# An antibody Fv against a thiol-disulfide isomerase/thioredoxin

The starting design is an antibody Fv that rests loops from both VH and VL on its target, a thiol-disulfide isomerase/thioredoxin. All structures and outcomes here are computed predictions, not laboratory measurements.

Target: MRQQPDGTGGARLDPTALGIGALGRRATLVQFSSAFCQPCRATRRILHEVSAMVAGVGHAEIDAEEHLGLVRELDIVRTPAVLVLDAAGREVGRAYGQPRTADVIAALGAAVAEGEEGEEGDPADGGGGAARAASPDSAPPPRD

Starting design: VH: QITLKESGPTLVKPTQTLTLTCTVSGFSLTSAKVHWIRQPPGKALEWLGVIHGAGETRYNAAFMSRLTITKDNSKNQVVLTMNNMDPVDTATYYCARTAKLDLWFDYWGQGTLVTVSS VL: DIQMTQSPSSLSASVGDRVTITCKASQDIDIDVAWYQQKPGKAPKLLIYDASTRHTGVPDRFSGSGYGTDFTFTISSLQPEDIATYFCQQKLGMPLTFGQGTKLEIK

Numbering is sequential along each chain. Binder residues carry a VH or VL label, and all others belong to the target.

The target loop residue F36 lies among VH W47, V50, R58 and L103 and VL M94 and L96. Nearby, VH L101 covers S33, S34, E61 and D63. VH K33 forms salt bridges with the acidic D63 and E66, while VL D32 pairs with R41 on a target helix.

Each candidate is made from, and compared with, the best design so far, called the working design.

## VH H52->Y + VL M94->S

Q: Is the Fv predicted to bind better with VH H52->Y + VL M94->S?

A: Yes, better. In CDR-H2, histidine only rests against E65, whereas tyrosine hydrogen-bonds to it and also touches E66. In CDR-L3, serine keeps methionine's contact with F36. The new hydrogen bond plausibly helps, but neither replacement is tested alone. Both enter the working design.

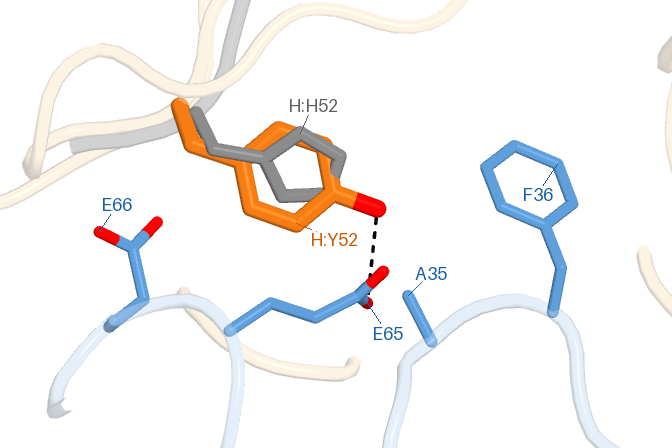
VH H52->Y, with the old side chain gray, the new one orange, and target A35, F36, E65 and E66 blue. The close-ups each come from a single predicted structure, whose polar contacts are dashed; the text goes by what most predictions agree on, which may be fewer bonds.

## VL K91->Y

Q: What is the verdict on VL K91->Y: tighter, looser or the same?

A: Tighter, by prediction. The CDR-L3 lysine only grazes R41. With tyrosine, the pose shifts and a backbone hydrogen bond to R41 forms. Removing a positive charge beside an arginine probably eases repulsion. The replacement is kept.

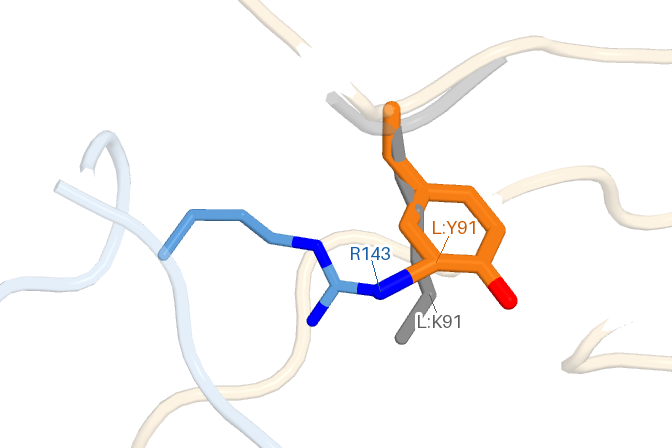
VL K91->Y near target R143, with the old binder laid onto the new pose.

## VH L103->V

Q: What does VH L103->V do to the interaction?

A: It greatly loosens the predicted interaction. This CDR-H3 leucine reaches both A35 and F36, but valine reaches only A35. VH L101 also loses A35, and VL D32 no longer lies against R41. Valine is hydrophobic too, so the likely problem is its shorter reach. Leucine stays.

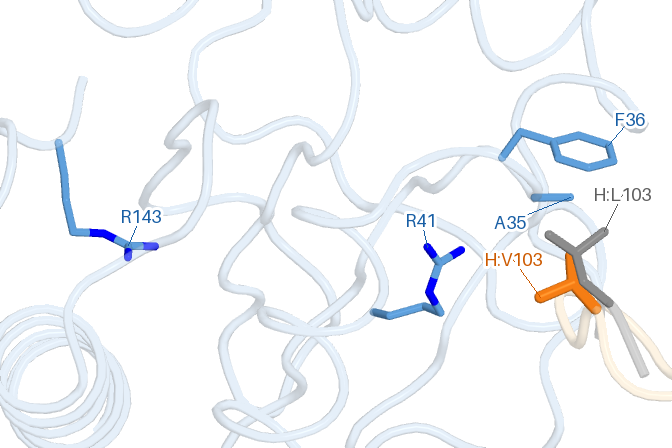
VH L103->V with target A35, F36, R41 and R143.

## VH L101->H + VL Y49->F

Q: Would the Fv bind better or worse after VH L101->H + VL Y49->F?

A: Far worse, in the model. The CDR-H3 histidine gives up leucine's packing against A35 and D63 for hydrogen bonds with R44, E61 and, through backbone, D63. The pose shifts, and VH Y52 and A54 lose their packing against E66. Framework position VL 49 has no steady target contact either way, so its share is unclear. Neither replacement is kept.

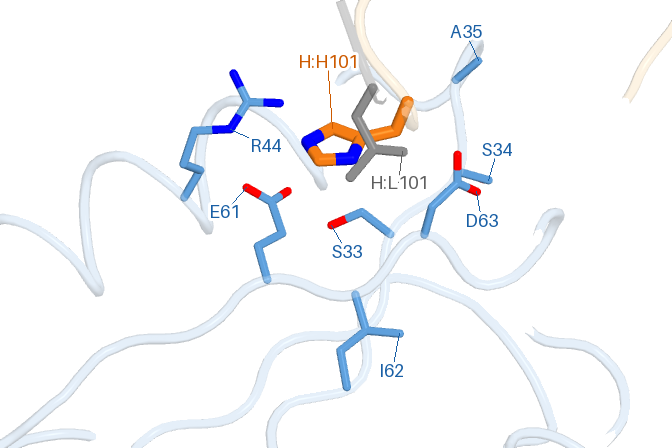
VH L101->H with target S33, S34, A35, R44, E61 and D63.

## VH K100->N

Q: Does VH K100->N improve predicted binding?

A: Yes, it does. The CDR-H3 lysine brushes D63, S138 and A139, and asparagine brushes only D63. These faint contacts do not explain the gain. Asparagine joins the working design.

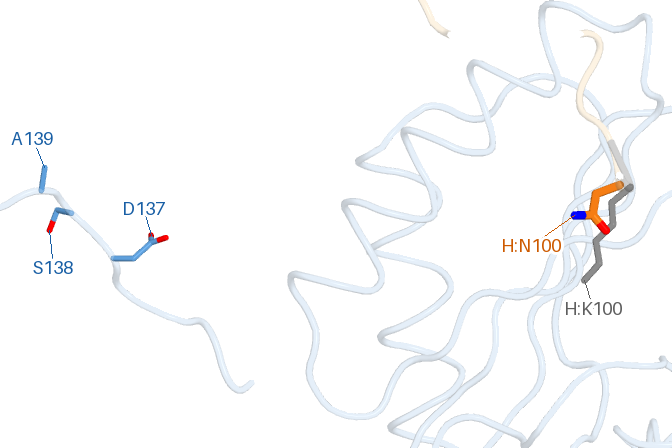
VH K100->N with target D137, S138 and A139.

## VH G53->M + VL L96->P

Q: Is binding tighter, looser or the same with VH G53->M + VL L96->P?

A: Much looser, as computed. The CDR-H2 methionine keeps glycine's backbone hydrogen bond to E66 and adds packing there, while the CDR-L3 proline still meets F36. Salt bridges even appear elsewhere, so the contacts do not account for the loss. Removing a glycine or adding a proline may strain a loop. Both are dropped.

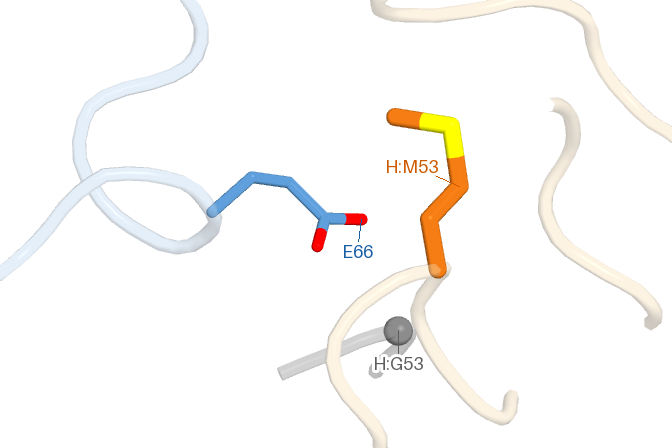
VH G53->M beside target E66.

## VH E56->L + VL G93->Y

Q: How does VH E56->L + VL G93->Y affect the interaction?

A: It tightens the modelled interaction. In CDR-H2, a glutamate that skims E65 and L68 becomes a leucine that settles against E65, perhaps relieving repulsion between acids. The CDR-L3 tyrosine only brushes F36, as glycine does, along with Q38.

The pose shifts, adding salt bridges from VH R58 to E65 and VH D102 to R41. Meanwhile, VH W47 leaves F36, and VH L101 leaves A35 and E61. The credit cannot be divided, and both replacements carry forward.

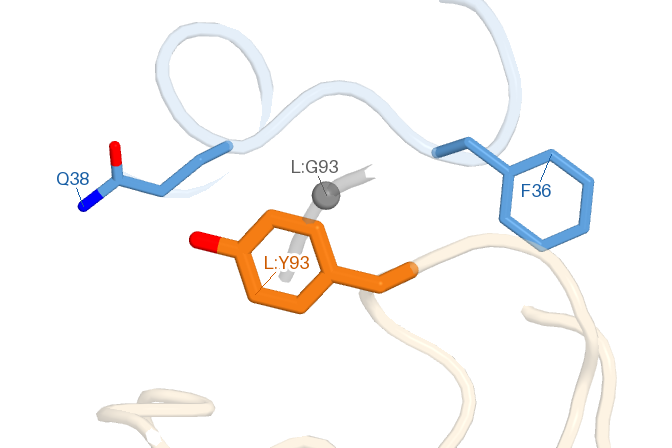
VL G93->Y with target F36 and Q38.

## VH D102->Q

Q: Would binding be better or worse after VH D102->Q?

A: Worse, the prediction suggests. The CDR-H3 aspartate pairs with both R41 and R44, whereas neutral glutamine makes no steady contact. VL D30 picks up R41 in the shifted pose, apparently without making up for the lost salt bridges. Aspartate stays.

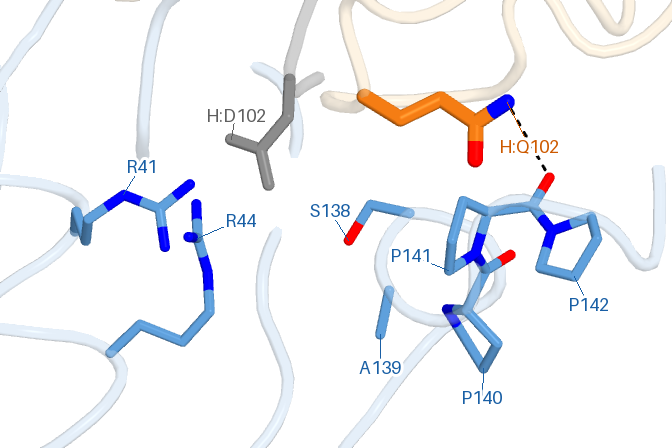
VH D102->Q with target R41, R44 and S138 through P142.

## VH L103->D + VL S94->R

Q: Does the Fv bind better with VH L103->D + VL S94->R?

A: No, it is predicted to bind far worse. Aspartate loses leucine's contact with A35, though it hydrogen-bonds to the F36 backbone and pairs with R41. Arginine touches F36, as serine does. As the pose shifts, VH D102 loses R41 and VH R58 loses F36. Added charge may suit the surroundings of this ring poorly, but either replacement could be responsible. Neither is kept.

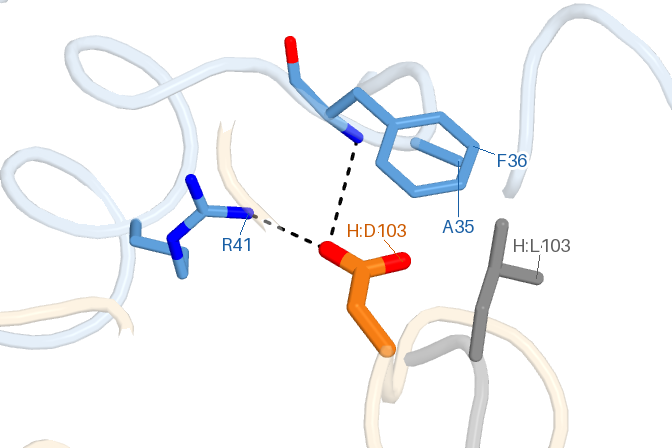
VH L103->D with target A35, F36 and R41.

## VH L56->V

Q: What is the verdict on VH L56->V: tighter, looser or the same?

A: About the same, by prediction. Leucine lies against E65, while valine only skims E65 and L68. Close packing here seems to matter little. The working design retains leucine.

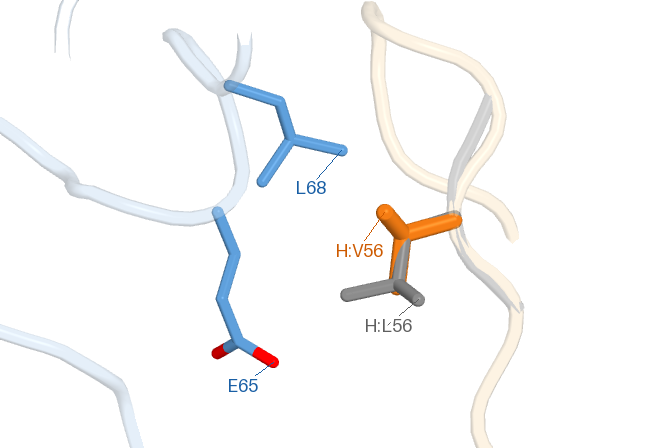
VH L56->V near target E65 and L68, with the old binder laid onto the new pose.

## VH Y52->R

Q: What does VH Y52->R do to the interaction?

A: It sharply loosens the computed interaction. Arginine still contacts E65 and E66, and turns tyrosine's hydrogen bond with E65 into a salt bridge. Since tyrosine's design also outranks the histidine-bearing start, a rigid ring with a hydroxyl may fit this spot in a way that charge cannot replace. Tyrosine stays.

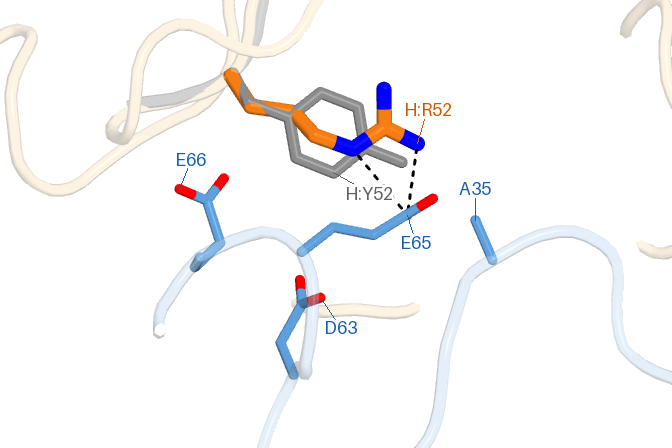
VH Y52->R with target A35, D63, E65 and E66.

## VH L101->H

Q: Would the Fv bind better or worse after VH L101->H alone?

A: Worse, in the model. Histidine keeps leucine's contacts with S33, S34 and D63, adds A35 and E61, and hydrogen-bonds to R44 and E61. Burying a polar ring may cost more than those bonds repay. Histidine is thus unfavorable even without VL Y49->F, and leucine remains.

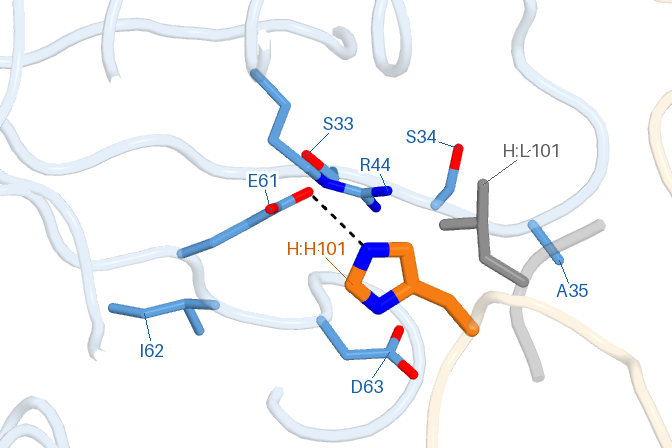
VH L101->H among target S33 through A35, R44 and E61 through D63.

## VH S31->R

Q: Does VH S31->R improve predicted binding?

A: No, it is about the same. The CDR-H1 serine just reaches P142, and arginine finds no steady partner, suggesting a position at the edge of the interface. Serine stays.

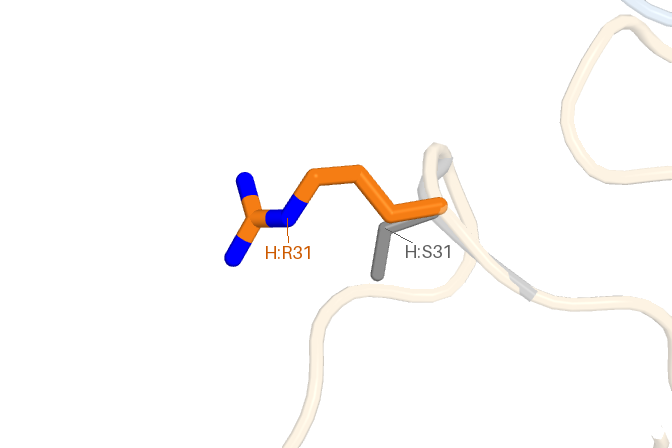
VH S31->R, with the old binder laid onto the new pose and no target residue close enough to draw.

## VH L56->P + VH L101->Y

Q: Is binding tighter, looser or the same with VH L56->P + VH L101->Y?

A: Looser, as modelled. Proline reduces the packing against E65 to a light touch. In a shifted pose, tyrosine loses leucine's contact with D63, reaches A35, and hydrogen-bonds to R44 and E61. This echoes histidine at VH 101, although proline may contribute to the loss. Both leucines stay.

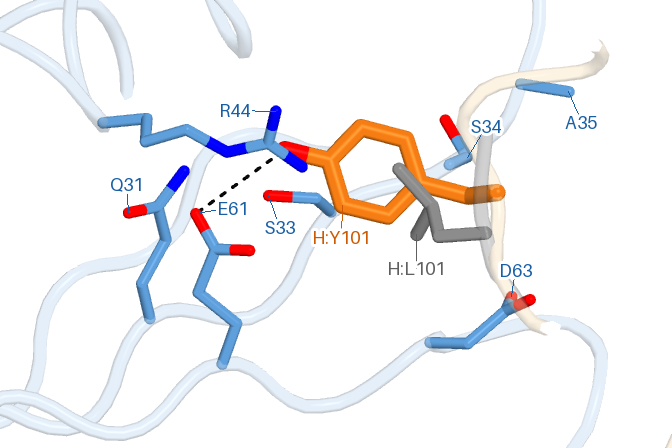
VH L101->Y with target Q31, S33 through A35, R44, E61 and D63.

## VH R97->Y + VL D32->S

Q: How does VH R97->Y + VL D32->S affect the interaction?

A: It loosens the predicted interaction. In CDR-L1, aspartate's salt bridge with R41 gives way to a faint serine contact, a plausible cause. VH 97 in CDR-H3 has no steady target contact before or after, but an indirect effect cannot be excluded. Neither replacement is kept.

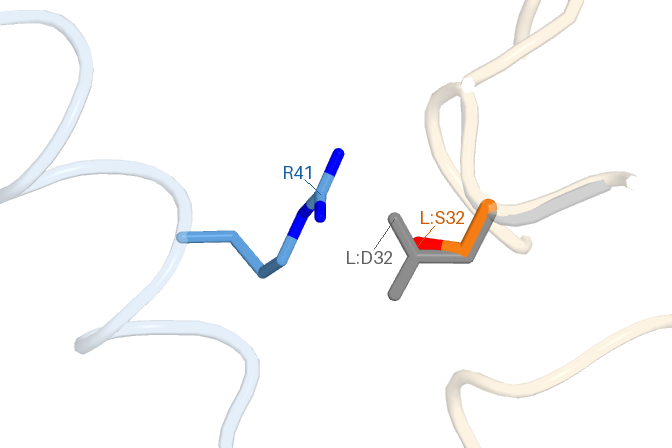
VL D32->S beside target R41, with the old binder laid onto the new pose.

## The final design

The best design carries VH H52->Y + VH E56->L + VH K100->N + VL K91->Y + VL G93->Y + VL M94->S. It ranks far above the start, and its interface is predicted with confidence.

Final design: VH: QITLKESGPTLVKPTQTLTLTCTVSGFSLTSAKVHWIRQPPGKALEWLGVIYGAGLTRYNAAFMSRLTITKDNSKNQVVLTMNNMDPVDTATYYCARTANLDLWFDYWGQGTLVTVSS VL: DIQMTQSPSSLSASVGDRVTITCKASQDIDIDVAWYQQKPGKAPKLLIYDASTRHTGVPDRFSGSGYGTDFTFTISSLQPEDIATYFCQQYLYSPLTFGQGTKLEIK

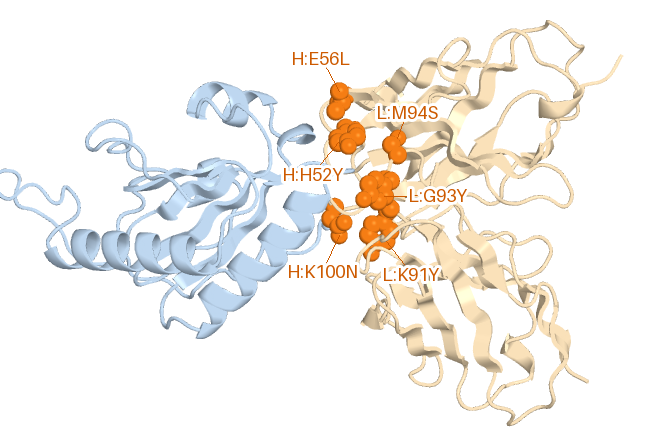
The whole final complex, with the target pale blue, the binder pale orange, and side chains that differ from the start as orange spheres.

## What this target wants

Around the target's S33 to F36 stretch, the predictions favor leucines at VH 101 and 103, with VH R58, VL S94 and VL L96 also lining F36. Against the acidic D63, E65 and E66, the favored design offers positive VH K33 and R58, a hydrogen-bonding tyrosine at VH 52, and backbone hydrogen bonds from VH G53 and A54. Leucine or valine serves at VH 56.

The target's helical R41, R44 and R45 are met by aspartates at VH 102, VL 30 and VL 32, with tyrosine preferred over lysine at nearby VL 91. Asparagine is favored over lysine at VH 100 for unclear reasons.

The predictions argue against shortening VH L103, neutralizing VH D102, or placing arginine at VH 52 or a polar ring at VH 101. Paired replacements also cast doubt on new charges around F36, methionine at VH 53, proline at VL 96 and the loss of VL D32. Extra hydrogen bonds or salt bridges alone do not ensure better predicted binding.